Shaping a nanobody against a tail fibers protein

The target was a tail fibers protein, or possibly one domain of it. Its binding site was a largely hydrophobic surface built mainly from strands and loops.

Target sequence: MAIVKVKFKRLKVNACFTLSMVNGTMALKTSKNTYKILGPYGVTKSSEIAIDEKTLVWADTFQVKRWWKW

Starting nanobody sequence: DVQLVESGGGLVQPGGSLRLSCAASGFVSGILIEGWFRQAPGKEREFIGSISWNFGFPFYAVSEKGRFTISRDNSKNTLYLQMNSLRPEDTAVYYCAALVSEKGRAYSYWGQGTLVTVSS

The two are predicted to dock like this:
Amino acid sequence: MAIVKVKFKRLKVNACFTLSMVNGTMALKTSKNTYKILGPYGVTKSSEIAIDEKTLVWADTFQVKRWWKW
Amino acid sequence: DVQLVESGGGLVQPGGSLRLSCAASGFVSGILIEGWFRQAPGKEREFIGSISWNFGFPFYAVSEKGRFTISRDNSKNTLYLQMNSLRPEDTAVYYCAALVSEKGRAYSYWGQGTLVTVSS
Repeated sequence: MAIVKVKFKRLKVNACFTLSMVNGTMALKTSKNTYKILGPYGVTKSSEIAIDEKTLVWADTFQVKRWWKW
Repeated sequence: DVQLVESGGGLVQPGGSLRLSCAASGFVSGILIEGWFRQAPGKEREFIGSISWNFGFPFYAVSEKGRFTISRDNSKNTLYLQMNSLRPEDTAVYYCAALVSEKGRAYSYWGQGTLVTVSS
């Protein structure tokens, strides 16, 4: 298990990620360009938050889409 | 499913310290957050704090900030609660719990609890 900095578009849907390794705010990817805040009791009921697909985020390597080699 | 087993509870004098452990086993890849709760006799279950499974970032209930530390040992799939400066009102059964992706919005798996008694 390793934490990497990657573009949001590289995450699987339902991946857990953070925008900052300092503040510890956790989020869950809900679509190709949206996420929700993951609070201490789970995903909040707020609306999905828009995000640019190229935004750099932090995630576990298991949360990143696999690319098969040729 | 996930199995959670707490340990480390016992009798401790006021002002003392105690470290609780929560070992996770089974299908742990689905865990998003692990949390610590407690329930004193006659009271509702109280949230102490949580930690993200992947990142190890803790979140504490405001009332517990400063005395309790939550940490995780990824190599052992074990969650810890370090309690310092213990007081008689900290006497309770302490539970660990896991919030998993398939359930989405609530802690779905709970340990059996470990009793902590703070008394002279």

Residues are numbered sequentially along each chain, without an antibody numbering scheme. Every structure and binding effect described here was computed, not measured.

In the starting model, the binder's CDR2 loop set Phe55 among target residues including Ile3, Phe17, Met21 and Trp58. Binder Leu32 and Ile33 in CDR1 met target Leu38, while binder Leu99 and Tyr107 in CDR3 lay along the target's loop from Pro40 to Gly42. Each design was made from the best one so far, called the template.

The first design combined E34M in CDR1, W53R in CDR2, and S101G and R105D in CDR3. So here was the deal with this variant: it was predicted to bind the target worse. Of the original residues, only binder Arg105 had even grazed the target, at Tyr41, Gly42 and Val43. The variant could not be placed reliably, so its contacts offered no explanation, and no single edit could be blamed. The starting nanobody remained the template.

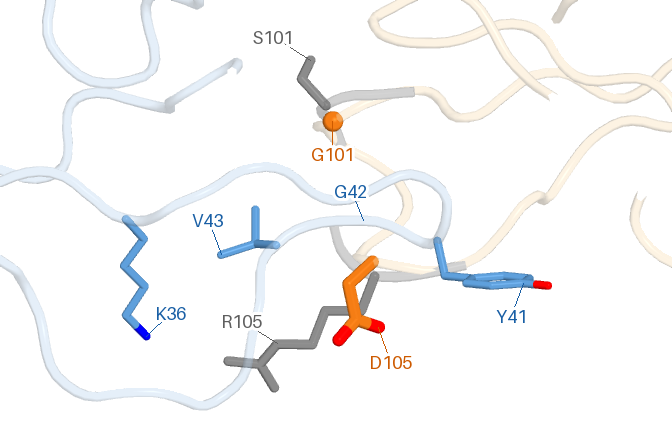
R105D and S101G laid onto the earlier pose, with old side chains in gray, new ones in orange, and target Lys36, Tyr41, Gly42 and Val43 in blue. The close-ups each come from a single predicted structure, whose polar contacts are dashed; some don't hold up in repeat predictions, and the text doesn't count them.

Summary for G104V in CDR3: a predicted improvement. The glycine had only brushed target Gly42 and Val43. Valine packed against target Leu28 and Val43, and its backbone hydrogen-bonded to that of Val43. A beta-branched residue favors an extended backbone, so valine probably steadied this pairing while burying hydrophobic surface. This design became the template.

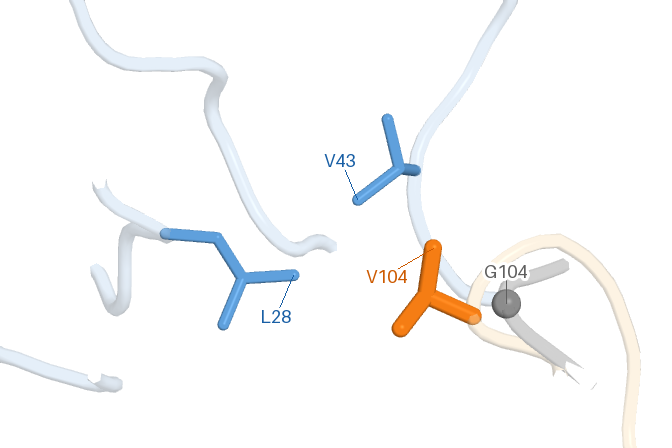
G104V with target Leu28 and Val43.

It was L32Y in CDR1 that was evaluated next, and the result was a tighter predicted binder than the template. Leucine had rested on target Leu28 and Leu38. Tyrosine kept both, added target Cys16 and hydrogen-bonded to the backbone of target Asn14, suggesting that a ring with a polar tip suited this patch. Elsewhere, binder Ser101 gained a backbone hydrogen bond to target Asn14, and binder Ile33 and Asn54 reached target Met26 and Asp60, respectively, although binder Leu99 left target Gly42. The edit was kept.

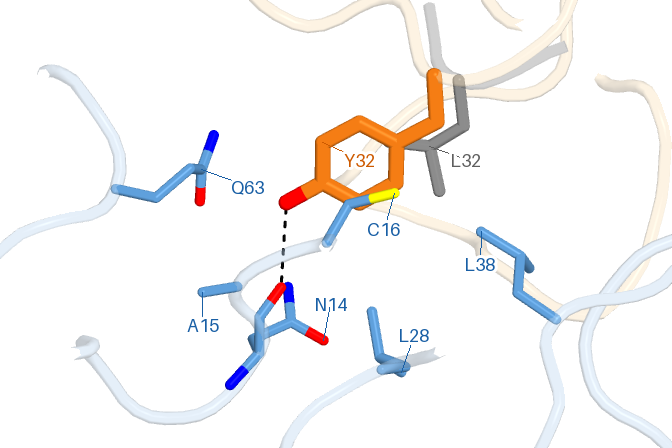
L32Y with target Asn14, Cys16, Leu28 and Leu38.

As far as predicted binding went, N54L in CDR2 was detrimental. Both side chains lay against target Asp60, but the variant lost the bond between binder Ser101 and target Asn14. A purely hydrocarbon side chain was perhaps a poorer neighbor for a carboxylate than an amide had been. The template kept Asn54.

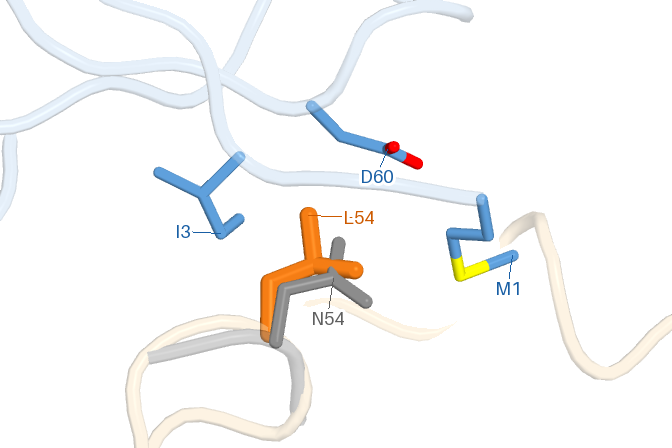
N54L with target Met1, Ile3 and Asp60.

In silico, the combination of S29E and E34M in CDR1 with V100T and R105E in CDR3 raised affinity for the target. Binder Glu29 packed against target Phe62, which serine had hardly reached. Binder Arg105 had sat near the like charge of target Lys36, and glutamate removed that pairing while only skimming target Tyr41 to Val43. Binder positions 34 and 100 made no lasting contact before or after. Added packing and reduced repulsion were both plausible causes, but neither was isolated. All four edits entered the template.

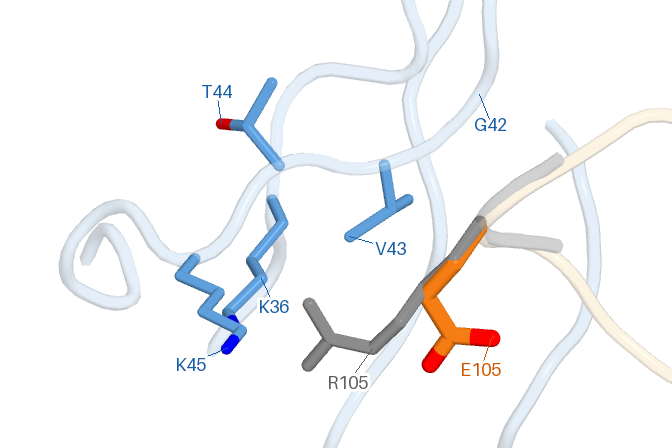
R105E with target Lys36, Gly42, Val43, Thr44 and Lys45.

Incorporating V104I in CDR3 was predicted to reduce affinity. Isoleucine retained valine's packing with target Leu28 and Val43, along with the backbone pairing. However, binder Phe55 lost target Met26, and binder Ser101 lost its bond to target Asn14. The extra carbon may have nudged the rest of the interface out of position. Valine stayed.

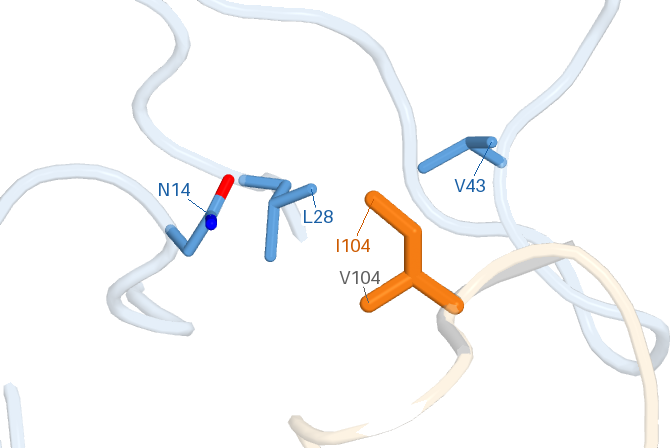
V104I with target Asn14, Leu28 and Val43.

Here was the deal with the E29P variant in CDR1: its modelled binding was about the same. Proline lay against target Phe62, as glutamate had, and also touched target Met1. The negative charge therefore seemed dispensable at this position. With no clear gain, the template was unchanged.

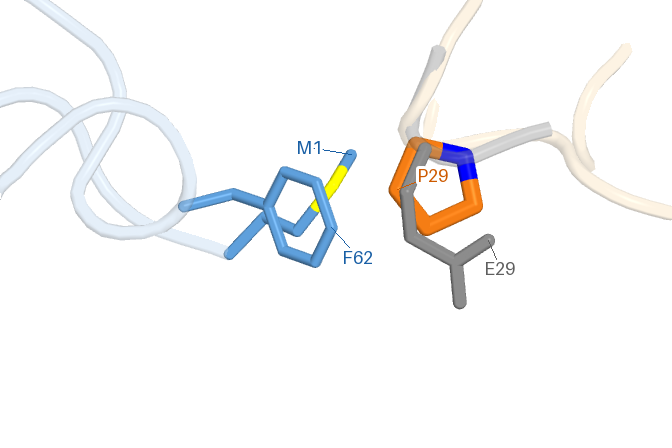
E29P with target Met1 and Phe62.

Summary for Y32L, which restored the original CDR1 residue: a predicted setback. In this template, binder Tyr32 hydrogen-bonded to target Gln63 as well as to the backbone of Asn14. Leucine could make neither bond, and of target Cys16, Leu28 and Leu38 it held only the last. Binder Glu29 also left target Phe62, and binder Ser101 lost its bond, suggesting that tyrosine supported contacts beyond its own. The edit was dropped.

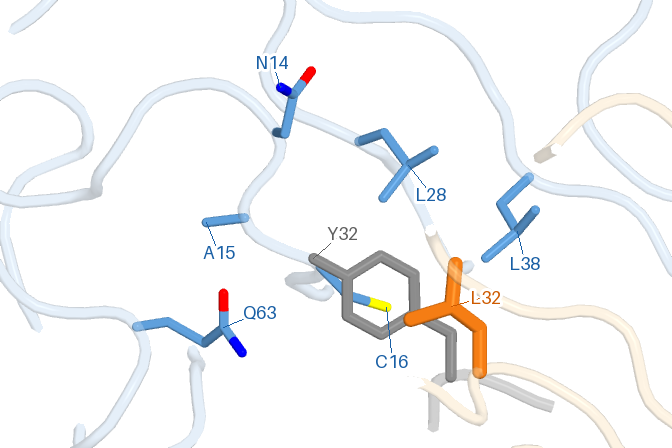
Y32L with target Asn14, Cys16, Leu28, Leu38 and Gln63.

The next edit evaluated was Y107W in CDR3, and it gave a looser predicted binder than the template. Tyrosine had packed against target Pro40 and hydrogen-bonded to its backbone, whereas tryptophan lay on target Tyr41. Binder Ser50 picked up a bond to the Pro40 backbone and binder Phe59 reached Tyr41, but these apparently did not make up for the tyrosine's fit. The template kept Tyr107.

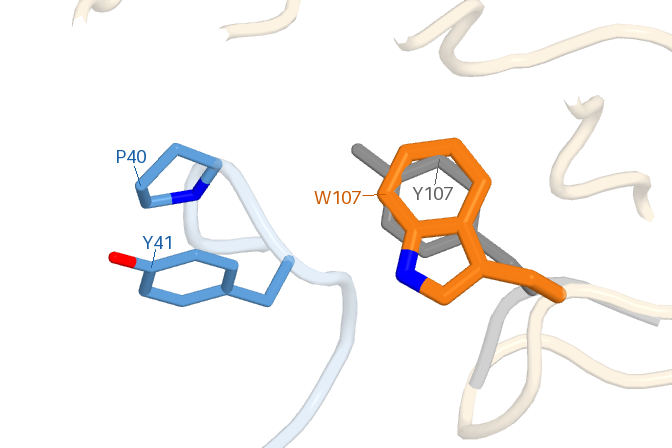
Y107W with target Pro40 and Tyr41.

For binding to the target, Y32H in CDR1 was computed to be detrimental. Histidine preserved the bond to the backbone of target Asn14 and touched target Ala15 and Cys16, but gave up target Leu28, Leu38 and Gln63. That bond alone was evidently insufficient, and the smaller, more polar ring probably could not cover the hydrophobic patch. Tyrosine stayed.

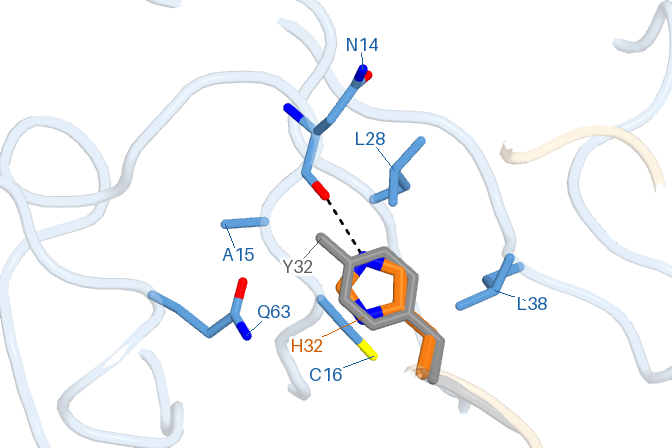
Y32H with target Asn14, Ala15, Cys16, Leu28, Leu38 and Gln63.

In silico, Y32L and I33L in CDR1, N54V in CDR2 and S101P in CDR3 together lowered affinity greatly. Binder Leu32 kept only target Leu28 and lacked tyrosine's hydrogen bonds. Binder Leu33 lost target Met26, and binder Val54 lost target Asp60. Binder Pro101, which had no backbone amide hydrogen to donate, made no steady contact where serine had bonded to target Asn14. Y32L alone had cost less, so the other edits probably added to the damage, in unknown shares. None was kept.

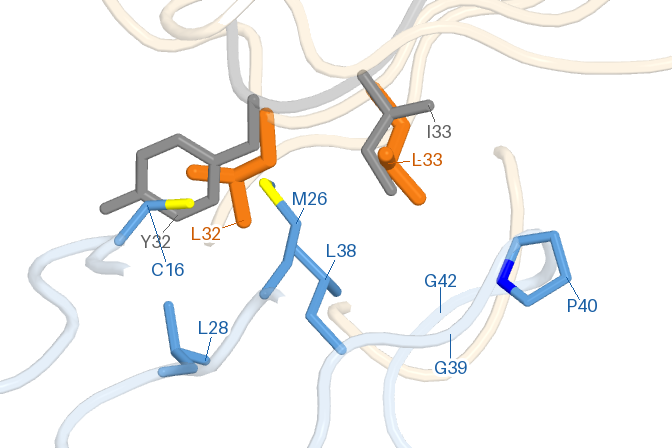
Y32L and I33L with target Cys16, Met26, Leu28, Leu38 and Pro40.

Incorporating L99M in CDR3 left predicted affinity about the same. Leucine had lightly touched target Leu38, Tyr41 and Gly42. Methionine packed more fully against the latter two, but binder Ile33 lost target Pro40, and the two changes may have cancelled. The template kept Leu99.

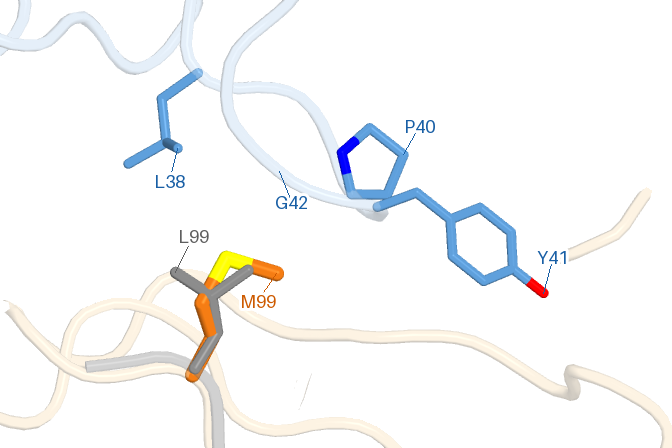
L99M with target Leu38, Pro40, Tyr41 and Gly42.

With the L99S variant, the deal was this: it was predicted to bind far worse. Serine lost leucine's light contacts, and the losses spread. Binder Ile33 left target Pro40, and binder Ser101 and Val104 lost their hydrogen bonds to target Asn14 and Val43, respectively. Since leucine and methionine both served, hydrophobic bulk here probably supported the binding loops. A residue with little direct contact could thus still matter greatly. The edit was discarded.

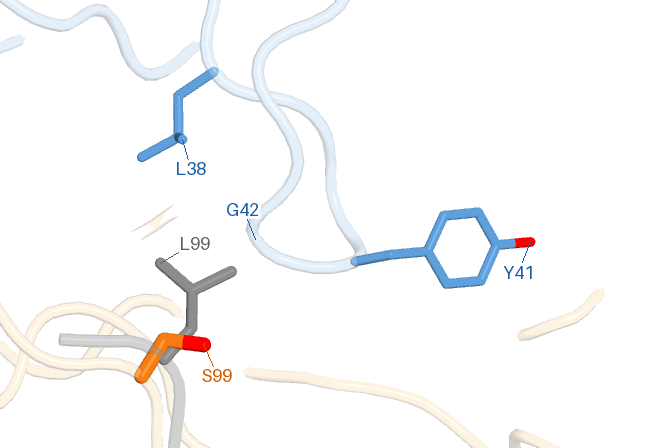
L99S with target Leu38, Tyr41 and Gly42.

Summary for N54Y in CDR2: a neutral change in predicted binding. Tyrosine kept asparagine's contacts with target Met1 and Asp60, added target Cys16 and hydrogen-bonded to target Gln63. Meanwhile, binder Phe57 shifted from target Thr18 to Val22 and Asn23. A polar group may have been why tyrosine was tolerated where leucine was not, but the contacts did not explain why the additions brought no gain. The template kept Asn54.

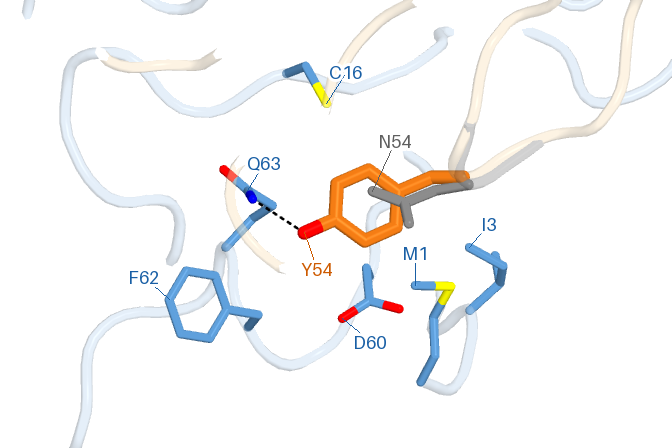
N54Y with target Met1, Cys16, Asp60 and Gln63.

It was F55I in CDR2 that was evaluated next, and the resulting binder was modelled as looser than the template. Isoleucine held on to target Ile3, Thr18, Met21 and Met26, but lost phenylalanine's contacts with target Phe17, Trp58 and Ala59. The shorter, branched side chain probably underfilled a pocket suited to an aromatic ring. Phenylalanine stayed.

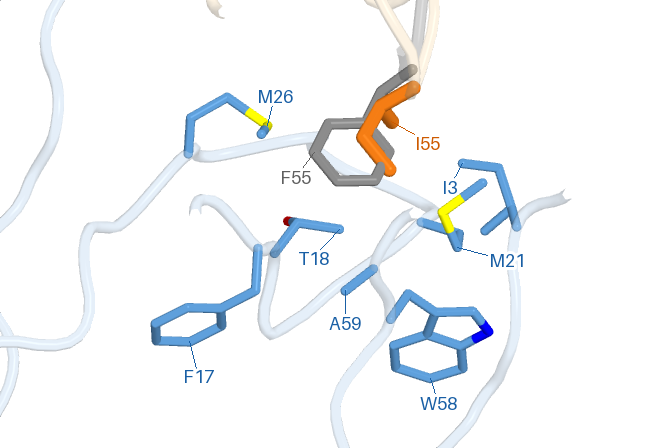
F55I with target Ile3, Phe17, Thr18, Met21, Met26, Trp58 and Ala59.

As far as predicted binding went, Y32T in CDR1 was severely detrimental. Threonine touched only target Cys16, without tyrosine's hydrogen bonds or its packing against target Leu28 and Leu38. Binder Glu29, Ile33 and Ser101 also lost target Phe62, Pro40 and Asn14, respectively. A hydroxyl on so short a side chain apparently could not reach the same partners. The template was unchanged.

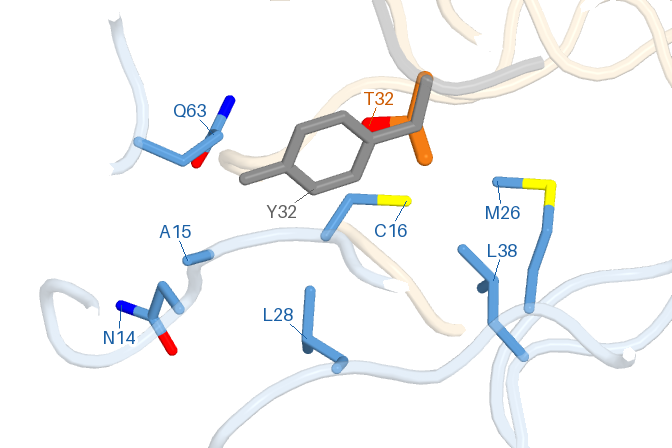
Y32T with target Asn14, Cys16, Leu28, Leu38 and Gln63.

The best design overall carried S29E, L32Y, E34M, V100T, G104V and R105E. It was predicted to bind far better than the starting nanobody, and its interface was modelled with confidence.

Final sequence: DVQLVESGGGLVQPGGSLRLSCAASGFVEGIYIMGWFRQAPGKEREFIGSISWNFGFPFYAVSEKGRFTISRDNSKNTLYLQMNSLRPEDTAVYYCAALTSEKVEAYSYWGQGTLVTVSS

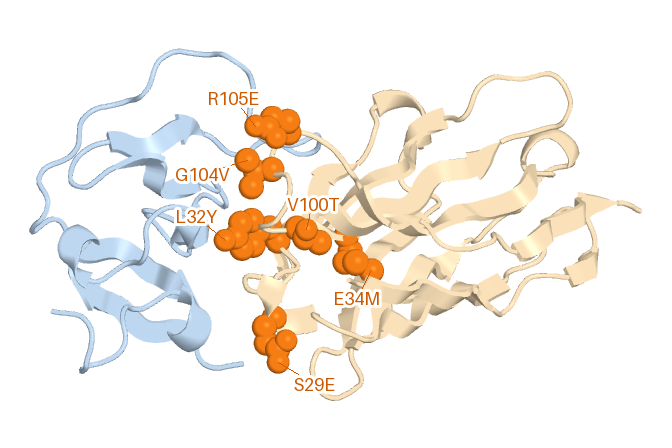
The final complex, with the target in pale blue, the binder in pale orange, and side chains that differ from the start as orange spheres.

The predictions favored a binder that covered the target's hydrophobic patches and hydrogen-bonded to the backbone beside them. Binder position 32 did best with tyrosine, which spanned target Cys16, Leu28 and Leu38 while bonding to Asn14 and Gln63. Binder position 55 favored phenylalanine in the pocket lined by target Phe17 and Trp58, and position 107 favored tyrosine against target Pro40. Binder position 104 preferred valine beside target Val43, while position 99 needed a sizeable hydrophobic residue such as leucine or methionine.

The binder had more freedom at position 29, which accepted glutamate or proline, and at 54, which accepted asparagine or tyrosine. Keeping positive charge away from target Lys36 was plausible but never tested alone. The predictions argued against shrinking binder residues 32, 55 or 99, enlarging Val104 or Tyr107, and putting a purely nonpolar side chain beside target Asp60.